Scientist: The surface this nanobody covers is a stretch of strands and neighbouring loops on the SSCRP protein from Fusarium, largely hydrophobic with some acidic side chains.

The target sequence is MKFTALITSLALASSGLAAAIEKRTYDVVLYTCPVPAGQPPTPEAEMAKAYSYACIHSFGCQHSVAPVLVDREFIGDCLNCPMNIPQATDGCILVPQ

The starting nanobody is QVQLQESGGGLVQAGGSLRLSCAASGQTSSIRTMGWFRQAPGKEREFVALIISRGGRTYYADSVQGRFTISRDNAETTVYLQMNSLKPEDTAVYYCAAGTLFAGKRAERYDYWGQGTQVTVSS

Here is the predicted structure of the unmutated complex.
């Protein structure tokens, strides 16, 4: 009983604590990052690195998918993002959720 | 899993109009991009139009810009392609596609595909 009670109590406490500090996330969000007028698009590999940094450190997401250039806009995915993600930062704009 | 079913294809005279529909079913909340591609005999499948499932951003191939309009219903389960001022070179099988990430204009980035609907534009 005491050992079983300790395991049960520890498991419940761990589960409760983990549940209390976990935040809901968006699985996938999209950001569009316009190419500034009159400037050439950033090279794809360079943009992928910049987007990954922004996705993780500026938007607060866990992962990124390299953006794709369409009509002078880079559009990319950020994964597992907090519910209060920025509307705009680092030259990128949140596609409505 | 997502299933896509196209409808609305047919025969139409040059200068006419046609509206294609693509009904999505299954886990449709995971879809971020929907688009239309087409393939004429002896040609590679080419991009026509895409819509981002939320916010309504749209993108078009140059060959259809100003003539075709992609849209979706409010429930986000059906996507439409309104095709106006049709030309014989628009003759193709039209495919609906869906992606769970942003797929852009590249067919290989779309996860789900319909069976296609034939559009024939007579001169």

Numbering runs sequentially along each chain, with no antibody scheme. How does the binder sit?

Colleague: The structures and effects here all come from computation, not experiment. The binder's CDR3 lays Leu101 and Phe102 on the strands, while its Lys105 pairs with the target's Asp71. CDR1 contributes Arg32, and CDR2 adds Ile52, Arg54, Arg57 and Tyr59. Every edit is to the binder, and each variant is compared with the baseline, the best design so far.

Scientist: What's the predicted binding outcome of Phe102Tyr?

Colleague: A large reduction. Phe102 nestles among the target's Leu30, Val68, Val70 and Ile75, and its backbone hydrogen-bonds to Asp77. With tyrosine, no reliable pose emerges. The added hydroxyl may be hard to accommodate among such greasy neighbours.

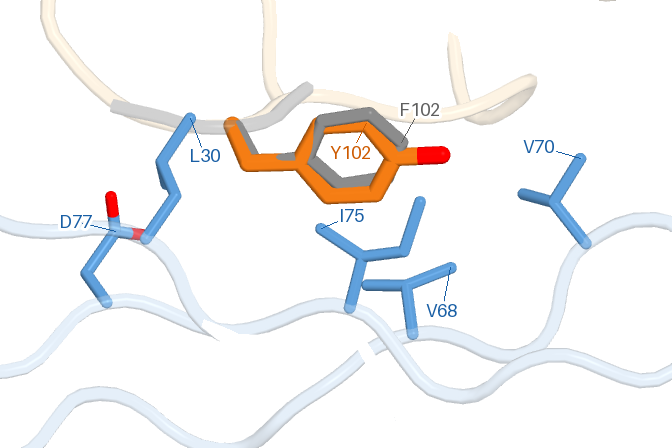
Phe102Tyr near the target's Leu30, Val68, Val70, Ile75 and Asp77, with the old side chain gray, the new one orange and target residues blue. Only one of the repeated predictions is pictured each time, with dashes for its possible hydrogen bonds; only those that persist from model to model count as bonds in the text.

Scientist: Is Arg109Ile, also in CDR3, expected to increase binding, decrease it or leave it unchanged?

Colleague: Decrease it sharply. Arg109 only grazes the target's Ala66 and Val68, yet the isoleucine variant cannot be placed with confidence. Such light contact doesn't explain so large a loss.

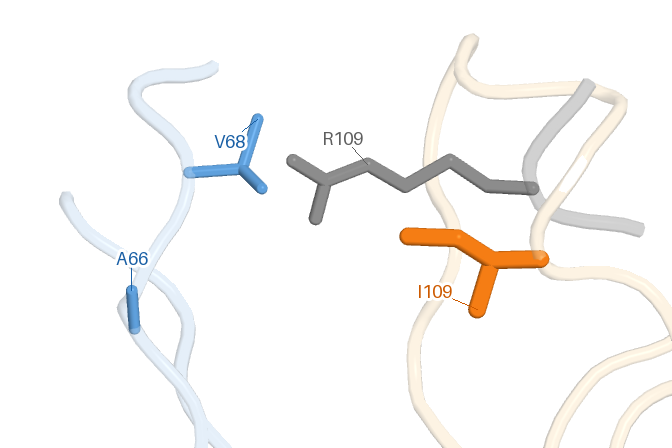
Arg109Ile beside the target's Ala66 and Val68.

Scientist: Ser53Trp and Tyr59Phe in CDR2, with Arg106Ser in CDR3: keep or toss?

Colleague: Keep; predicted binding improves, and this becomes the baseline. Positions 53 and 106 make no lasting contact with the target, before or after. Phe59 rests against the target's Val70, Asp71 and Ile75, just as tyrosine does. Shedding the hydroxyl might suit that partly hydrophobic spot, but the edits arrive together, so none can take the credit.

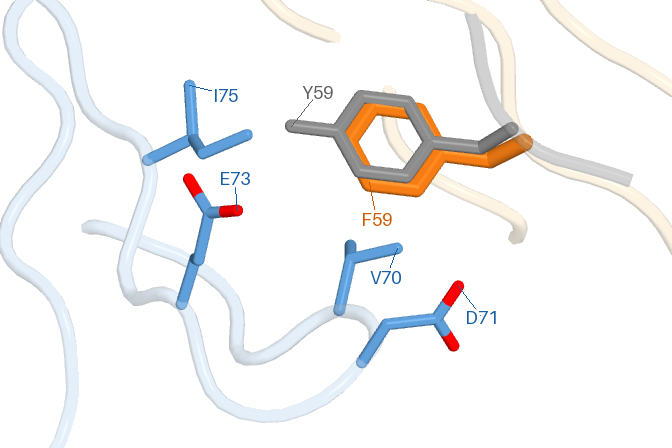
Tyr59Phe with the target's Val70, Asp71, Glu73 and Ile75.

Scientist: What does Gly104Ser do to predicted binding?

Colleague: It reduces it greatly. Gly104, in CDR3, brushes the target's Val68 and Val70, and serine leaves the model without a dependable pose. There may be no room for a side chain, or the loop may need a backbone shape that glycine adopts most easily.

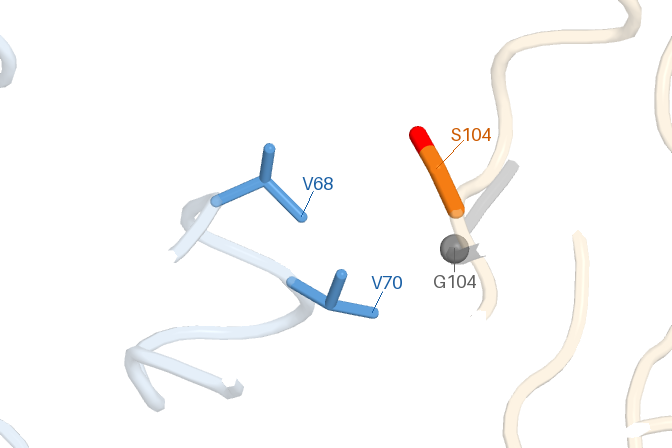
Gly104Ser next to the target's Val68 and Val70.

Scientist: How would you classify the effect of Arg57Tyr?

Colleague: Predicted binding is decreased. Arg57 forms a salt bridge with the target's Glu73, whereas tyrosine leans on the target's Thr32 and Val95. That new packing apparently doesn't repay the lost charge pair.

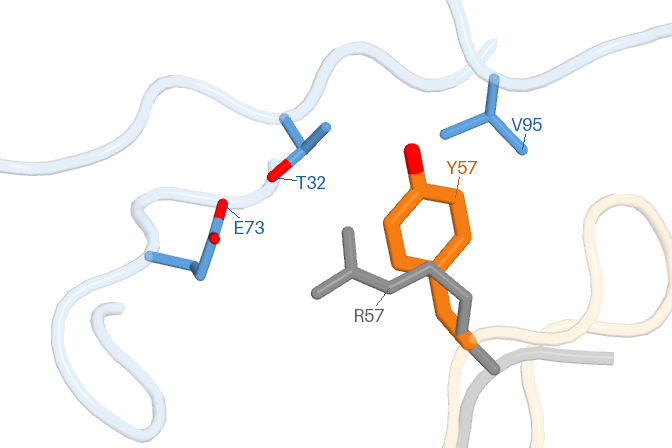
Arg57Tyr with the target's Thr32, Glu73 and Val95.

Scientist: Phe102Tyr again, now on the baseline carrying Trp53, Phe59 and Ser106: keep or toss?

Colleague: Toss; modelled binding is much worse. This time there is a pose to examine. Tyr102 retains the target's Leu30 and Ile75 and the backbone bond to Asp77, but lets go of Val68 and Val70. The binder's Arg32, Leu101 and Arg109 also lose their packing on the target's Val28, Val65 and Val68, respectively. A poor fit here seems to unsettle the surrounding interface.

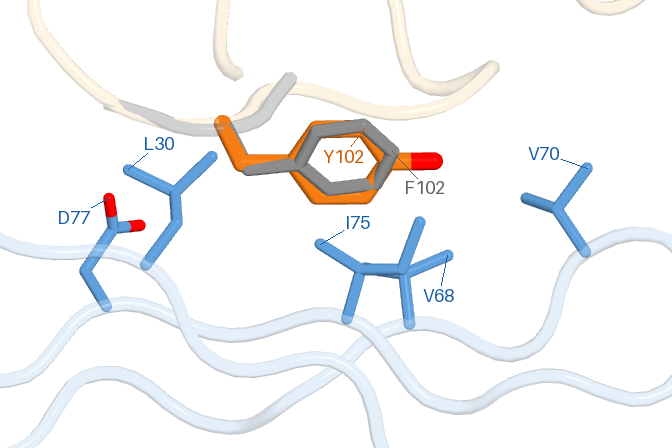
Phe102Tyr among the target's Leu30, Val68, Val70, Ile75 and Asp77.

Scientist: What's the expected outcome of Ile52Phe, Phe59Leu and Arg109Lys together?

Colleague: A steep drop in predicted binding. In the baseline, Ile52 touches the target's Leu30, Phe59 covers Val70, Asp71 and Ile75, and Arg109 now sits against Val68. The variant has no trustworthy pose. Each edit preserves hydrophobicity or charge while changing shape, so chemical similarity is no guarantee, though the damage can't be assigned to any one of them.

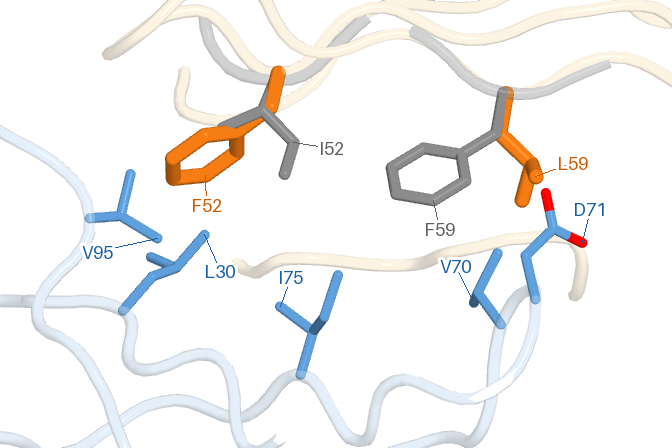
Phe59Leu and Ile52Phe, laid onto the earlier design's pose, near the target's Leu30, Val70, Asp71, Ile75 and Val95.

Scientist: Take Phe59Trp, Leu101Phe and Arg109Gly. Is binding increased, decreased or unchanged?

Colleague: Decreased, in the prediction. Phe101 keeps leucine's contacts with the target's Val28, Val65 and Asp77 and reaches Leu79 too, while the binder's Ile52 picks up the target's Val95. However, Trp59 holds only Val70 and Ile75, giving up Asp71, and Gly109 loses Val68. The losses may outweigh the gains, but the individual effects remain tangled.

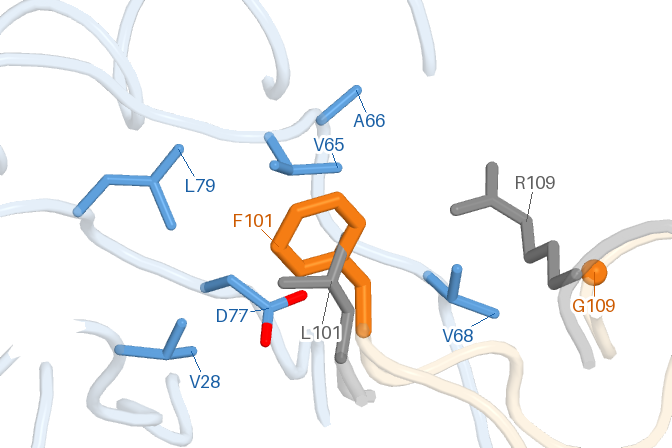
Leu101Phe and Arg109Gly with the target's Val28, Val65, Ala66, Val68, Asp77 and Leu79.

Scientist: Arg109Tyr: keep or toss, binding-wise?

Colleague: Toss; predicted binding falls a long way. Arginine lies against the target's Val68, and with tyrosine the complex has no convincing arrangement. As with isoleucine, a seemingly reasonable partner for valine fares badly. Arginine might help support the shape of CDR3, but the contacts don't establish that.

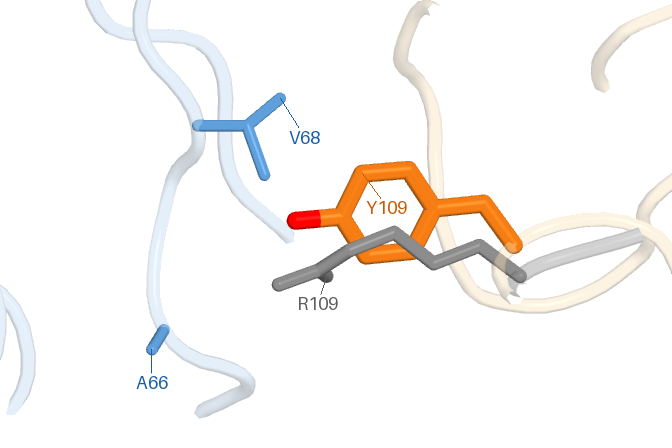
Arg109Tyr, laid onto the earlier design's pose, beside the target's Ala66 and Val68.

Scientist: What's the computed binding outcome of Phe59Asn?

Colleague: A large reduction. Asparagine still touches the target's Val70 and gains a hydrogen bond to Asp71, but the ring's packing on Asp71 and Ile75 is gone. The binder's Lys105 also loses its salt bridge to Asp71, and its Arg109 comes off Val68. A new hydrogen bond looks like poor compensation for the ring and the contacts around it.

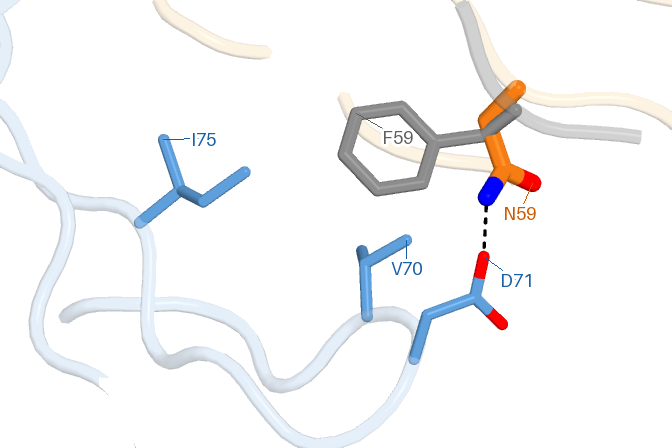
Phe59Asn with the target's Val70, Asp71 and Ile75.

Scientist: Which way does Gly104Arg move binding, if at all?

Colleague: Far down, by the prediction. Where glycine skims the target's Val68 and Val70, arginine yields no credible pose. Since both small serine and long, charged arginine do badly, the likely problem is having a side chain here at all.

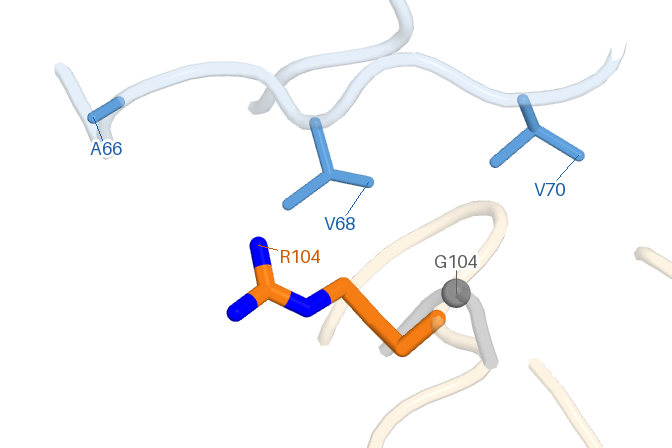
Gly104Arg, laid onto the earlier design's pose, near the target's Ala66, Val68 and Val70.

Scientist: Thr100Asn, Leu101Asn and Phe102Leu, all in CDR3: keep or toss?

Colleague: Toss; binding is predicted to be much weaker. Position 100 loses its faint touch on the target's Val28. Asn101 gives up Val28 and Asp77 and scarcely reaches Val65. Leu102 contacts Leu30, Val68, Ile75, Gly76 and Asp77, but lacks Val70 and the backbone hydrogen bond.

The binder shifts, with its Arg32 leaving the target's Val28 for a salt bridge to Asp77, and its Arg54 packing against Val28 and bonding to that backbone. These new contacts apparently can't replace the loop's hydrophobic fit.

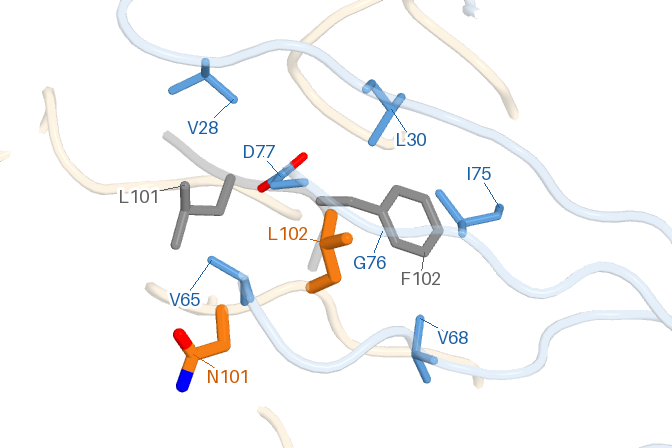
Phe102Leu and Leu101Asn with the target's Val28, Leu30, Val65, Val68, Ile75, Gly76 and Asp77.

Scientist: What's the outcome of combining Arg54Asn, Leu101Arg and Arg109Leu?

Colleague: A major reduction in expected binding. Arg54 only skirts the target's Val95, Pro96 and Gln97 in the baseline, and Asn54 settles against Gln97. Arg101 keeps Val65 and Asp77 and adds Leu79, but loses Val28 and forms no salt bridge with the aspartate. Leu109 has no steady partner. A charge among the valines may be costly, though replacing Arg109 could account for the loss by itself.

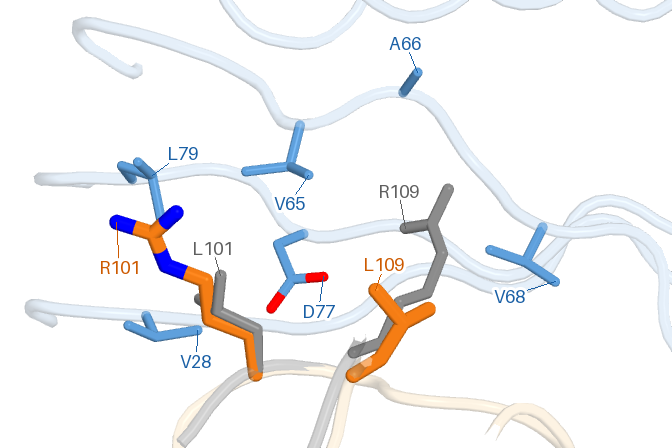
Leu101Arg and Arg109Leu near the target's Val28, Val65, Ala66, Val68, Asp77 and Leu79.

Scientist: Classify Phe102Leu on its own.

Colleague: Predicted binding is greatly decreased. Leucine touches the target's Leu30, Ile75, Gly76 and Asp77, but misses Val68 and Val70 and loses the backbone bond. The binder's Leu101 comes off the target's Val28 and Val65. Again the binder's Arg32 trades Val28 for a salt bridge to Asp77, while its Arg54 moves onto Val28. So this edit suffices for a large loss, probably because leucine can't span the patch as the flat ring does.

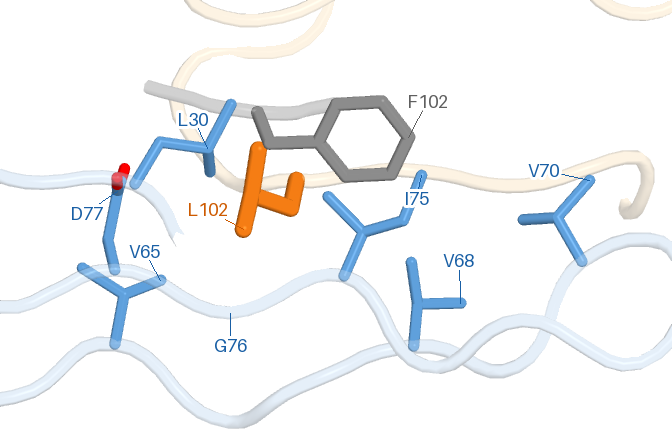
Phe102Leu among the target's Leu30, Val65, Val68, Val70, Ile75, Gly76 and Asp77.

Scientist: And Phe102Trp, keep or toss?

Colleague: Toss; modelled binding worsens, though less than with tyrosine or leucine. Tryptophan keeps the target's Leu30, Val68 and Ile75, adds packing on Val65, Gly76 and Asp77, and hydrogen-bonds to Asp77, but loses Val70. The pose moves, and the binder's Leu101 leaves the target's Val28 and Val65. The binder's Arg32 swaps Val28 for Val65 and a salt bridge to Asp77, as its Arg54 takes up Val28. The bigger ring seems to fit at its neighbour's expense.

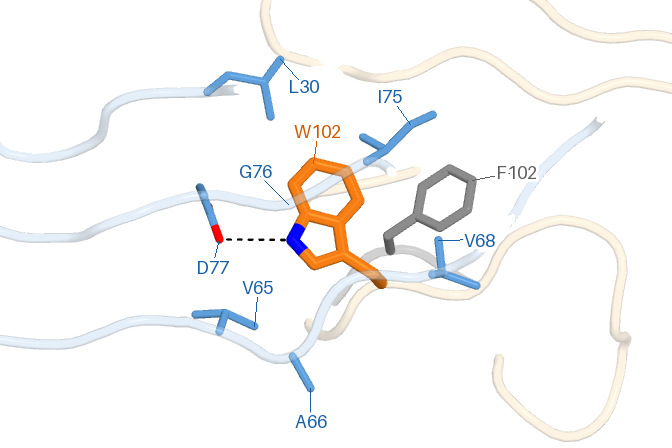
Phe102Trp, with the old binder laid onto the new pose, near the target's Leu30, Val65, Ala66, Val68, Ile75, Gly76 and Asp77.

Scientist: What's the predicted outcome of Arg32Ile, in CDR1?

Colleague: An improvement, making this the new baseline. Arginine packs against the target's Val28 and Leu30 and hydrogen-bonds to the Val28 backbone. Isoleucine preserves the packing, and the binder's Arg54 takes over bonding to that backbone. A compact hydrophobic side chain plausibly suits these partners better than a flexible, charged one, especially with the polar contact supplied from elsewhere.

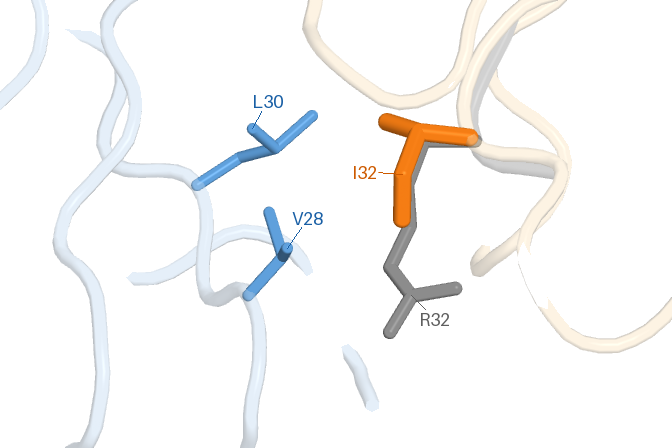
Arg32Ile against the target's Val28 and Leu30.

Scientist: Does Arg109Trp increase binding, decrease it or leave it unchanged?

Colleague: It strongly decreases predicted binding. Tryptophan rests on the target's Val68 as arginine does, while the binder's Ile52 loses the target's Leu30. Those modest changes don't account for the size of the drop.

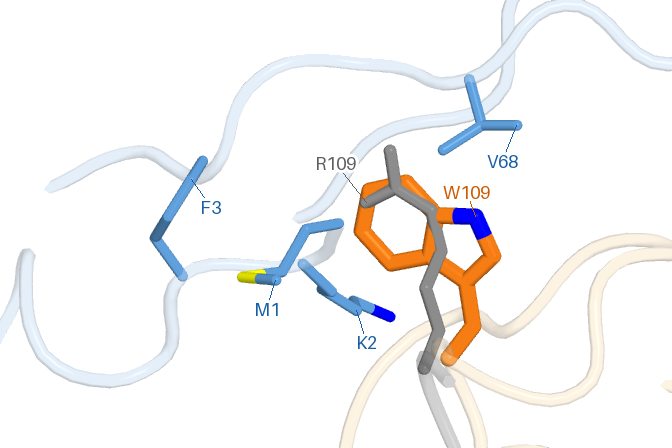
Arg109Trp with the target's Met1, Lys2, Phe3 and Val68.

Scientist: Which design comes out best overall?

Colleague: The one carrying Arg32Ile, Ser53Trp, Tyr59Phe and Arg106Ser. It has a confidently modelled interface and is predicted to bind far better than the start.

Its sequence is QVQLQESGGGLVQAGGSLRLSCAASGQTSSIITMGWFRQAPGKEREFVALIIWRGGRTFYADSVQGRFTISRDNAETTVYLQMNSLKPEDTAVYYCAAGTLFAGKSAERYDYWGQGTQVTVSS

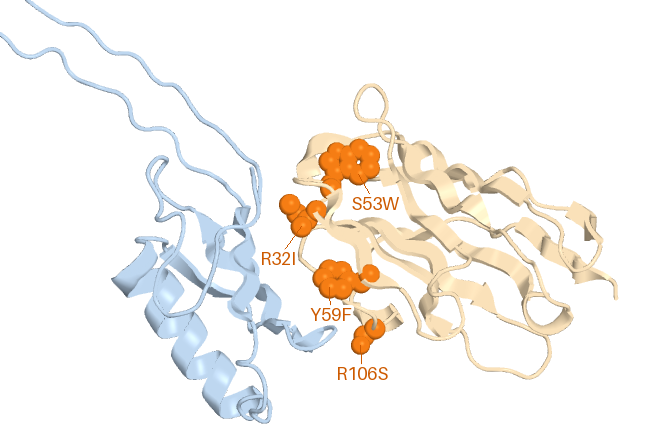
The final complex, with the target pale blue, the binder pale orange and side chains that differ from the start as orange spheres.

Scientist: So what does this target want from a binder?

Colleague: The predictions favor closely fitted hydrophobic side chains. The binder's Phe102 is central, covering the target's Leu30, Val68, Val70 and Ile75 while its backbone bonds to Asp77. Around it, they favor isoleucine at binder position 32, against Val28 and Leu30, and a phenyl ring at 59, over Val70 and Ile75. The binder's Ile52 and Leu101 complete the packing, though neither is tested alone.

Polar partners accompany this core: the binder's Arg57 pairs with the target's Glu73, Lys105 with Asp71, and Arg54 with Gln97 and the Val28 backbone.

The predictions argue against smaller, larger or more polar replacements for Phe102, a small polar residue at 59, a side chain at 104, and giving up the Arg57 salt bridge. They also favor keeping Arg109, since every variant replacing it fares worse despite its light contact. On this surface, an added contact is a poor bargain when the existing hydrophobic fit is lost.